# Side-chain requirements for a minibinder against a DUF2218 domain

The binder covered a surface formed by a helix, a neighbouring strand and the adjoining loops of a DUF2218 domain-containing protein from *Chitinimonas taiwanensis*. Every structure and outcome described here was predicted by computation, and none was measured in an assay.

Target sequence: MIECHTTVHTKRAAQFLFKLCKHFARKIPVDFDAQQGVAHFPFGIGRLYADDATLRLEAAAADPALLARVCQVLEDHLQLMRRAENAALDWQPRQP

Starting minibinder, 84 residues: MKKRLEELGKEFEKAYKKDPGISKKIYKTVKSRVKKILKAKSSEEIDELANPLYAIALRLQKKSKKGFEVLSKILDEIEKIINQ

Predicted structure:
Amino acid sequence: MIECHTTVHTKRAAQFLFKLCKHFARKIPVDFDAQQGVAHFPFGIGRLYADDATLRLEAAAADPALLARVCQVLEDHLQLMRRAENAALDWQPRQP
Amino acid sequence: MKKRLEELGKEFEKAYKKDPGISKKIYKTVKSRVKKILKAKSSEEIDELANPLYAIALRLQKKSKKGFEVLSKILDEIEKIINQ
Repeated sequence: MIECHTTVHTKRAAQFLFKLCKHFARKIPVDFDAQQGVAHFPFGIGRLYADDATLRLEAAAADPALLARVCQVLEDHLQLMRRAENAALDWQPRQP
Repeated sequence: MKKRLEELGKEFEKAYKKDPGISKKIYKTVKSRVKKILKAKSSEEIDELANPLYAIALRLQKKSKKGFEVLSKILDEIEKIINQ
């Protein structure tokens, strides 16, 4: 599996974790709690981590095209919730 | 416009009275925030008042199935009010 991640600085991290995980859980297996969520997409894995000041998003998939798909799904849904704050996310590869 | 939210607040009180998984601190916070949201006049004020309730809902998920269900409905209704 190859991986990437991004961190969003926000006071609304728990709100976004809640909304994203509830939304994805309508269609795919999602396990989540107060601090983290795991979404099992058919094409990869999305992970969400929230604290008081940040929402960390992680993506994992078998190849770069699938990884880009996970990142795009996470970003597109988050940015719909952030509508007035539509700054692009800076996804970083996981370093060894 | 806010009648549904008020009804859901009463449902949360009923859940609190029957379920020890909902702590007194959690109940008081939810009650206080819903009361303030019912009186709030702007979407920005409502959003700020609602924000702490999301972490509370996430904590309830493992502690009270009914508490989580009702608070989730409260949060859904608040979102509808904000997006009118």

The target helix presented nonpolar Ala14, Leu17 and Phe18 beside polar Gln15, Lys19 and Lys22. Lys11 and Arg12 lay in the preceding loop, while Asp31 and Phe32 on the strand led into loop residues Asp33 and Ala34. The binder met this surface with its third and fourth helices. Each round modified the best design so far, called the incumbent.

## The helix–strand junction

Round 1 changed binder leucine 58 to arginine. On helix 3, the leucine had rested against target Ala14, Leu17, Phe18 and Phe32 through Ala34. The result was a predicted loss. The pose shifted, and Arg58 lay against target Ala34, Gln35 and Asp51, forming a salt bridge with Asp52. Binder Asp47 gained bonds to Gln15 and Lys19, but binder Asn51 lost its contacts. The charged side chain apparently suited the original, largely nonpolar site badly.

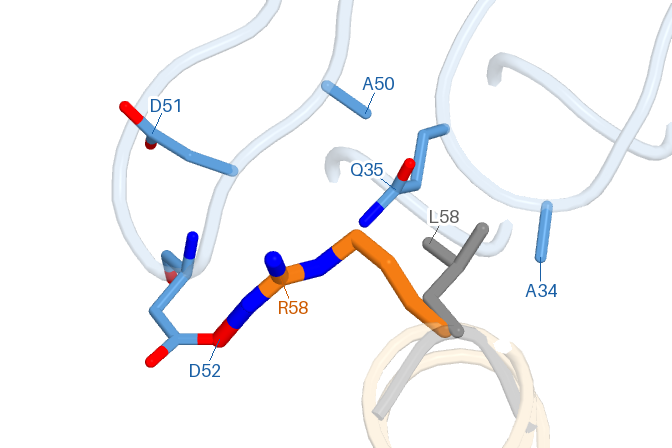
Leucine 58 to arginine near target Ala34, Gln35, Asp51 and Asp52, with the old binder superposed on the new pose (old side chain gray, new orange, target blue). Here and below, any dashes link polar atoms that lie close in one sampled model; the text goes by what most predictions agree on, which may be fewer bonds.

Round 2 converted binder glutamine 61 to asparagine, on helix 3 where it touched target Phe32. This better predicted binder became the incumbent. Asn61 hydrogen-bonded to the Phe32 backbone, and binder Lys62 and Phe68 gained contact with Asp33 and Phe32 respectively, although binder Asn51 slipped off Arg12. The shorter amide probably met the strand at a more suitable distance.

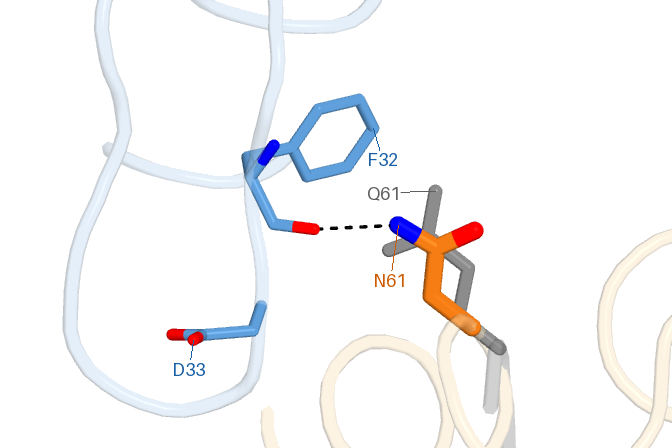
Glutamine 61 to asparagine beside target Phe32 and Asp33.

In round 3, the substitution was alanine 55 to glycine, at a helix 3 position that grazed target Ala14. Predicted binding was essentially unchanged, and the incumbent stayed. Gly55 only brushed Ala14 and Ala34, suggesting that the methyl group had contributed little.

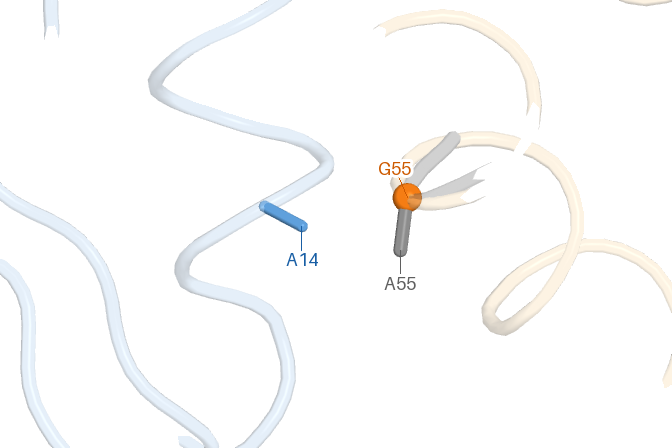
Alanine 55 to glycine near target Ala14.

Round 4 took binder leucine 58 to phenylalanine, in its seat between the target's Phe18 and Phe32. A large predicted loss followed. No reliable pose emerged, perhaps because the rigid ring was too bulky for the site.

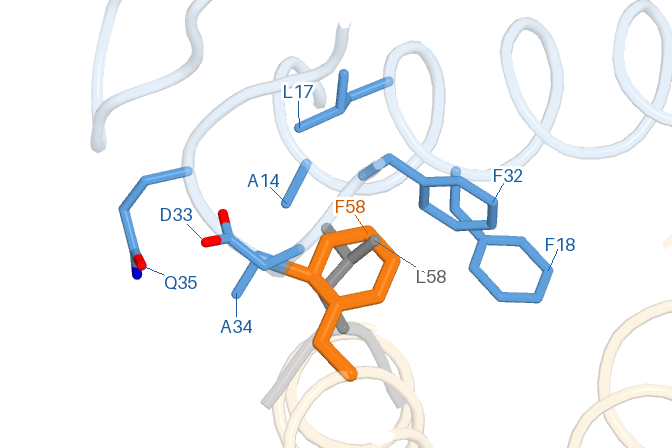
Leucine 58 to phenylalanine among target Ala14, Leu17, Phe18 and Phe32 through Gln35.

Round 5 tried leucine 58 to isoleucine, altering the branching of the binder side chain at those same contacts. The variant was a far poorer predicted binder. It could not be placed with confidence, although the two residues match in size and are both hydrophobic, so shape seemed to matter as well.

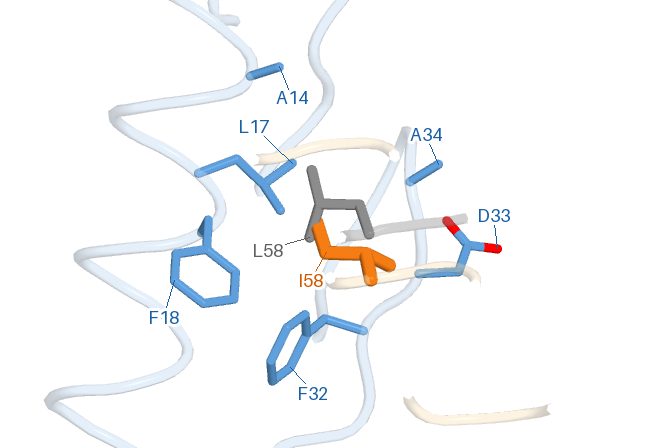
Leucine 58 to isoleucine among target Ala14, Leu17, Phe18 and Phe32 through Ala34.

## The target helix and its surroundings

Round 6 changed glutamate 77 to methionine on binder helix 4, where the glutamate had no stable contact with the target. The substitution was expected to help and was carried forward. Met77 made no stable contact either, so its own interactions with the target did not explain the gain.

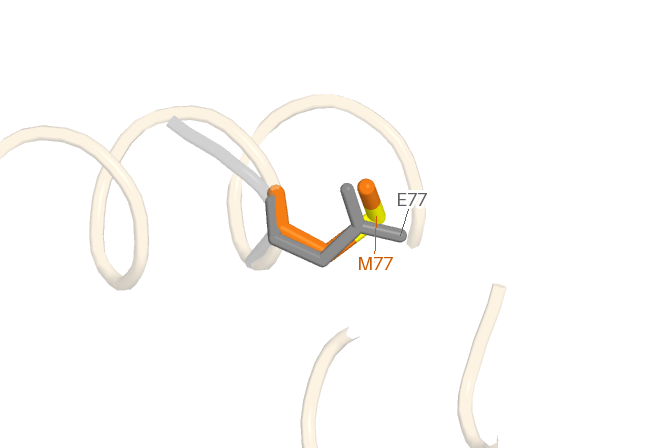
Glutamate 77 to methionine, with no target residue near enough to draw.

In round 7, binder tyrosine 54 to glutamine replaced a helix 3 ring that lay across target Ala14, Gln15, Phe18 and Lys19. This brought a large predicted loss. The binder no longer had a dependable pose, probably because a flexible amide could not cover the helix as the broad ring had.

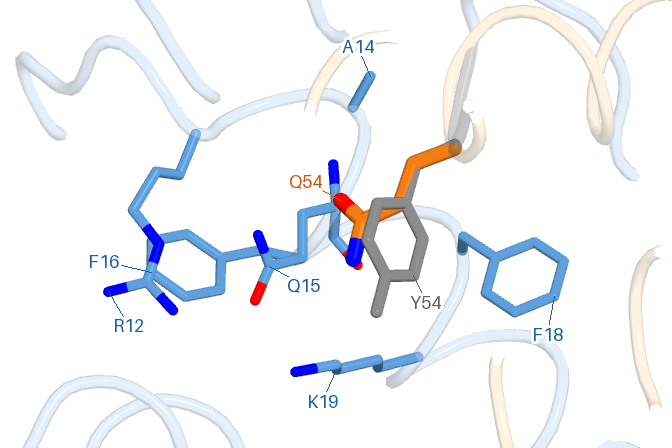
Tyrosine 54 to glutamine, superposed on the incumbent's pose, near target Ala14, Gln15, Phe18 and Lys19.

Round 8 examined binder leucine 58 to lysine, again at the contact with target Leu17, Phe18 and their neighbours. It was expected to hurt severely. The complex was left uncertain, plausibly because lysine brought both the wrong shape and a charge that is costly to bury.

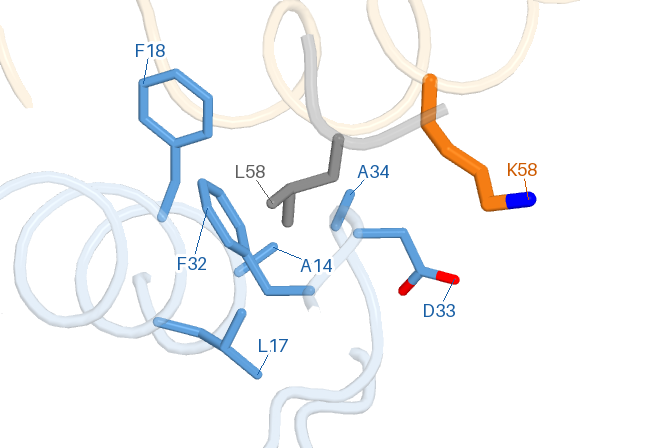
Leucine 58 to lysine among target Ala14, Leu17, Phe18 and Phe32 through Ala34.

## The polar rim

Round 9 changed binder aspartate 76 to glutamate, lengthening a helix 4 side chain that formed a salt bridge with target Lys22. The prediction hardly moved, and the incumbent was retained. Glu76 merely skimmed Lys22, and binder Asn61 lost its packing against Phe32. The salt bridge appeared dispensable, as exposed ion pairs often are.

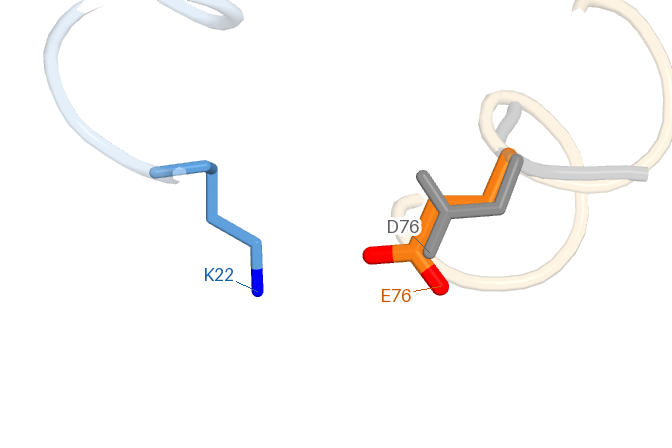
Aspartate 76 to glutamate beside target Lys22.

Round 10 combined asparagine 61 to tyrosine, lysine 62 to tyrosine and aspartate 76 to glutamine. Binder Asn61 had touched target Phe32 and bonded to its backbone, Lys62 had paired with Asp31 and touched Asp33, and Asp76 had paired with Lys22. Together they gave a much poorer predicted binder. Tyr61 kept only the packing, Tyr62 hydrogen-bonded to Asp31, Gln76 scarcely reached Lys22, and binder Tyr54 lost Ala14. The weakened polar contacts may have added up, but no single substitution could be blamed.

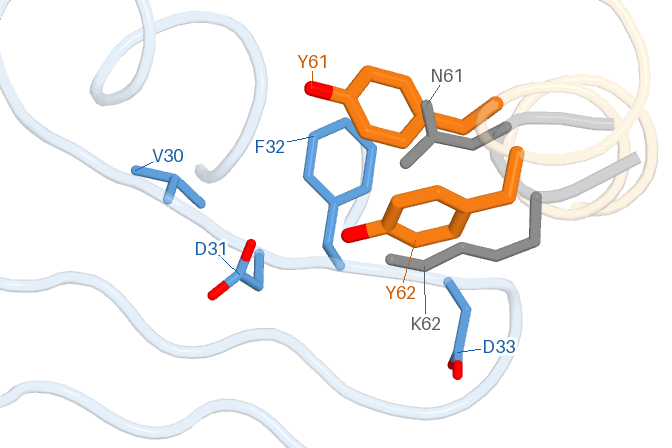
Lysine 62 to tyrosine and asparagine 61 to tyrosine beside target Val30 through Asp33.

Round 11 joined asparagine 51 to glutamine, asparagine 61 to tyrosine and glutamate 79 to aspartate. Binder Asn51, on helix 3, had hydrogen-bonded to target Gln15 and the Lys11 backbone; Asn61 had engaged Phe32; and Glu79, on helix 4, had paired with Lys19. Predicted binding stayed about level, leaving the incumbent in place. Gln51 kept only the Gln15 bond, Tyr61 leaned on Phe32 without bonding, and Asp79 preserved the salt bridge. New hydrogen bonds, between the backbones of binder Leu58 and target Ala34 and from binder Ser72 to Lys22, may have compensated.

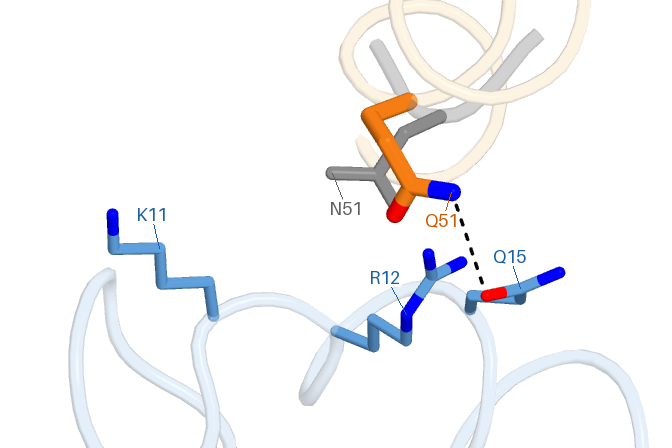
Asparagine 51 to glutamine near target Lys11, Arg12 and Gln15.

Round 12 introduced leucine 49 to isoleucine on helix 3, with aspartate 76 to glutamate and asparagine 83 to lysine on helix 4. Of these binder residues, only Asp76 had a lasting target contact, with Lys22. The set produced a predicted gain and became the incumbent. None of the new side chains held the target steadily, but binder Asn51 regained Arg12 and Glu79 now also packed against Lys19. The effect was presumably indirect and could not be assigned to one substitution, though Glu76 alone had been neutral.

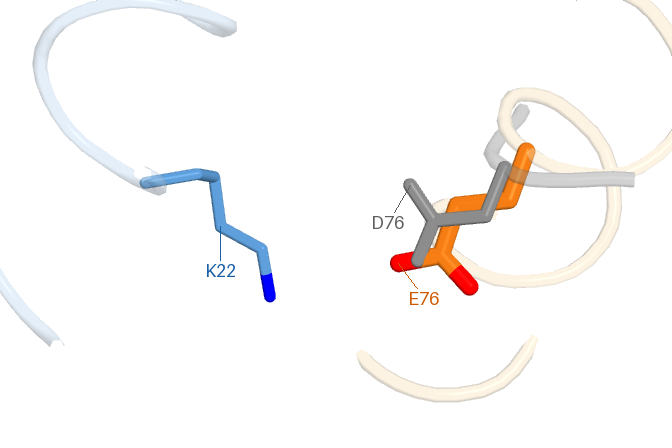
Aspartate 76 to glutamate, shown with target Lys22.

## The loop and strand flanking Phe18

Round 13 made binder asparagine 51 to valine, where the amide had touched target Arg12 and bonded to Gln15 and the Lys11 backbone. The predicted loss was large. Val51 kept only the Arg12 contact. Since glutamine had been tolerated in round 11, albeit with other substitutions, the position probably needed a side chain capable of hydrogen bonding.

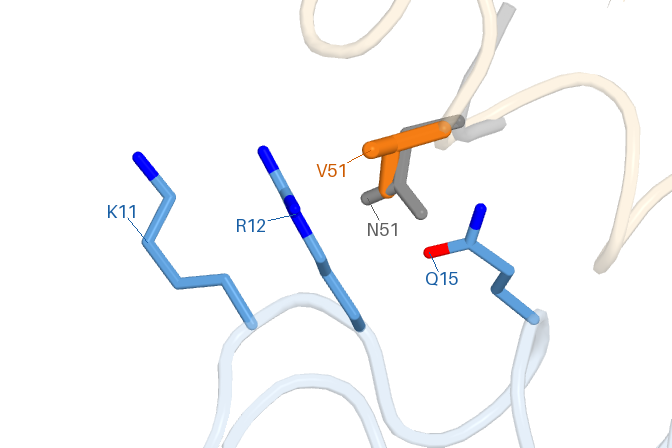
Asparagine 51 to valine near target Lys11, Arg12 and Gln15.

Round 14 returned binder asparagine 61 to glutamine, at the hydrogen bond to the target Phe32 backbone. The reversion was expected to hurt and was not kept. Gln61 touched Phe32 without bonding, and binder Lys62 lost its packing on Asp33. This mirrored round 2 and supported a preference for the shorter amide.

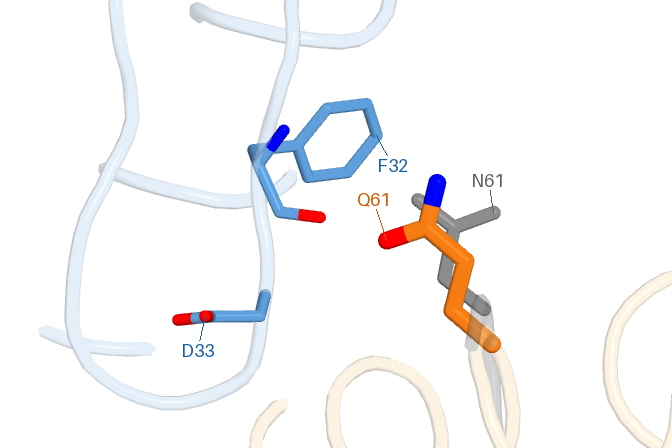
Asparagine 61 to glutamine beside target Phe32 and Asp33.

Round 15 grouped asparagine 51 to valine, alanine 57 to aspartate and glutamate 79 to lysine. These binder residues had engaged, respectively, target Lys11, Arg12 and Gln15; Phe18; and Lys19. The combination was a far poorer predicted binder. No credible pose remained. Val51 had already been damaging alone, while an acid against Phe18 and a lysine facing Lys19 may have added penalties.

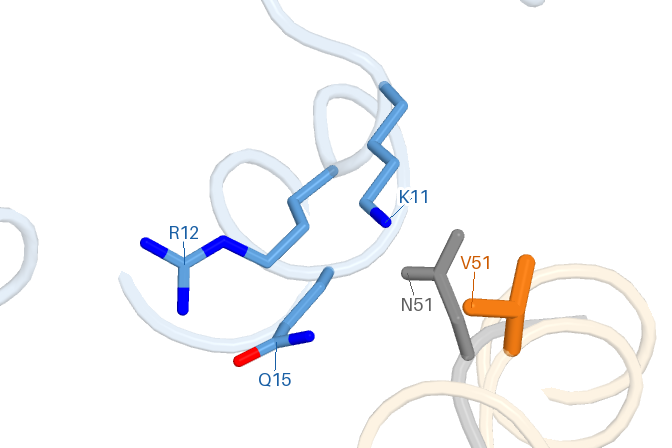
Asparagine 51 to valine, superposed on the incumbent's pose, near target Lys11, Arg12 and Gln15.

Round 16 changed binder leucine 75 to phenylalanine, on helix 4 against target Phe18. A predicted loss resulted. Phe75 still met Phe18, but binder Glu79 stopped packing on Lys19, suggesting that the larger ring disturbed the neighbouring fit.

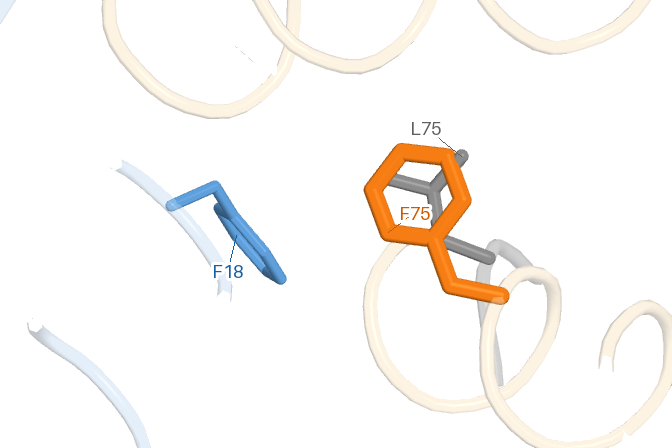
Leucine 75 to phenylalanine beside target Phe18.

Round 17 combined aspartate 47 to methionine, glutamate 48 to glutamine and leucine 58 to lysine, all on binder helix 3. Asp47 had formed a salt bridge with target Arg12, Glu48 had no persistent contact, and Leu58 had occupied the helix–strand junction. The set was expected to hurt greatly. Its pose was unresolved, as with Lys58 alone, so little could be learned about the other two substitutions.

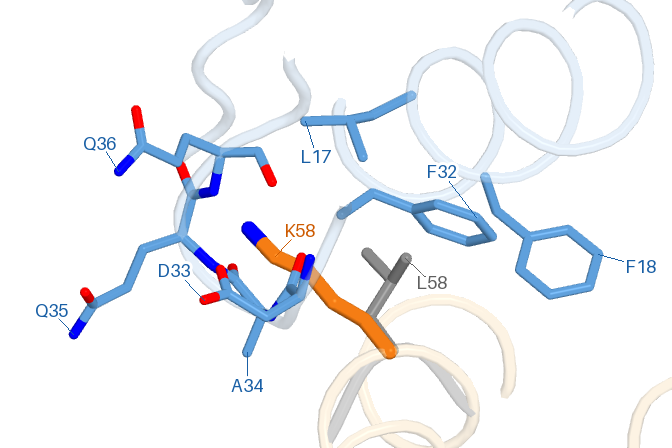
Leucine 58 to lysine, superposed on the incumbent's pose, near target Leu17, Phe18 and Phe32 through Gln36.

## The interface as a whole

The best design was the round 12 incumbent, carrying Ile49, Asn61, Glu76, Met77 and Lys83. It was a far better predicted binder than the starting design, with a confidently modelled interface.

Final sequence: MKKRLEELGKEFEKAYKKDPGISKKIYKTVKSRVKKILKAKSSEEIDEIANPLYAIALRLNKKSKKGFEVLSKILEMIEKIIKQ

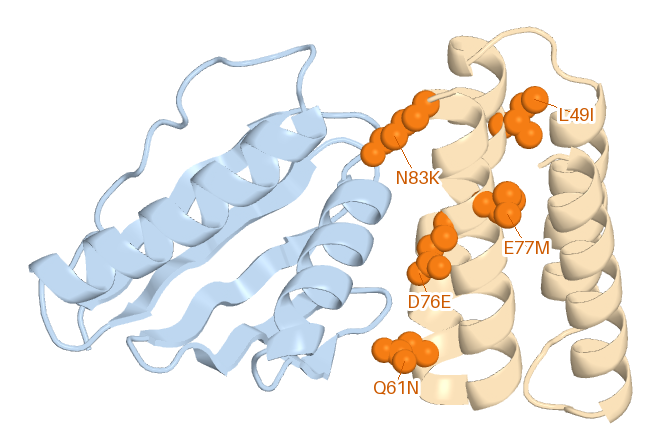
The final complex, with the target pale blue, the binder pale orange and the side chains that differ from the start as orange spheres.

The predictions favoured a closely fitted nonpolar centre around target Phe18. There the binder did best with leucine at 58, the broad tyrosine ring at 54 and leucine rather than phenylalanine at 75, accompanied by Ala57 and Phe68. On either side, they favoured short amides that could reach the target backbone: Asn51 at Lys11, where it also bonded to Gln15, and Asn61 at Phe32.

At the rim, binder Asp47, Lys62 and Glu79 complemented target Arg12, Asp31 and Lys19, although none was tested alone, and the salt bridge to Lys22 appeared optional. The predictions argued against charge, extra bulk or altered branching at binder position 58, against giving up the ring at 54, and against a side chain unable to hydrogen-bond at 51.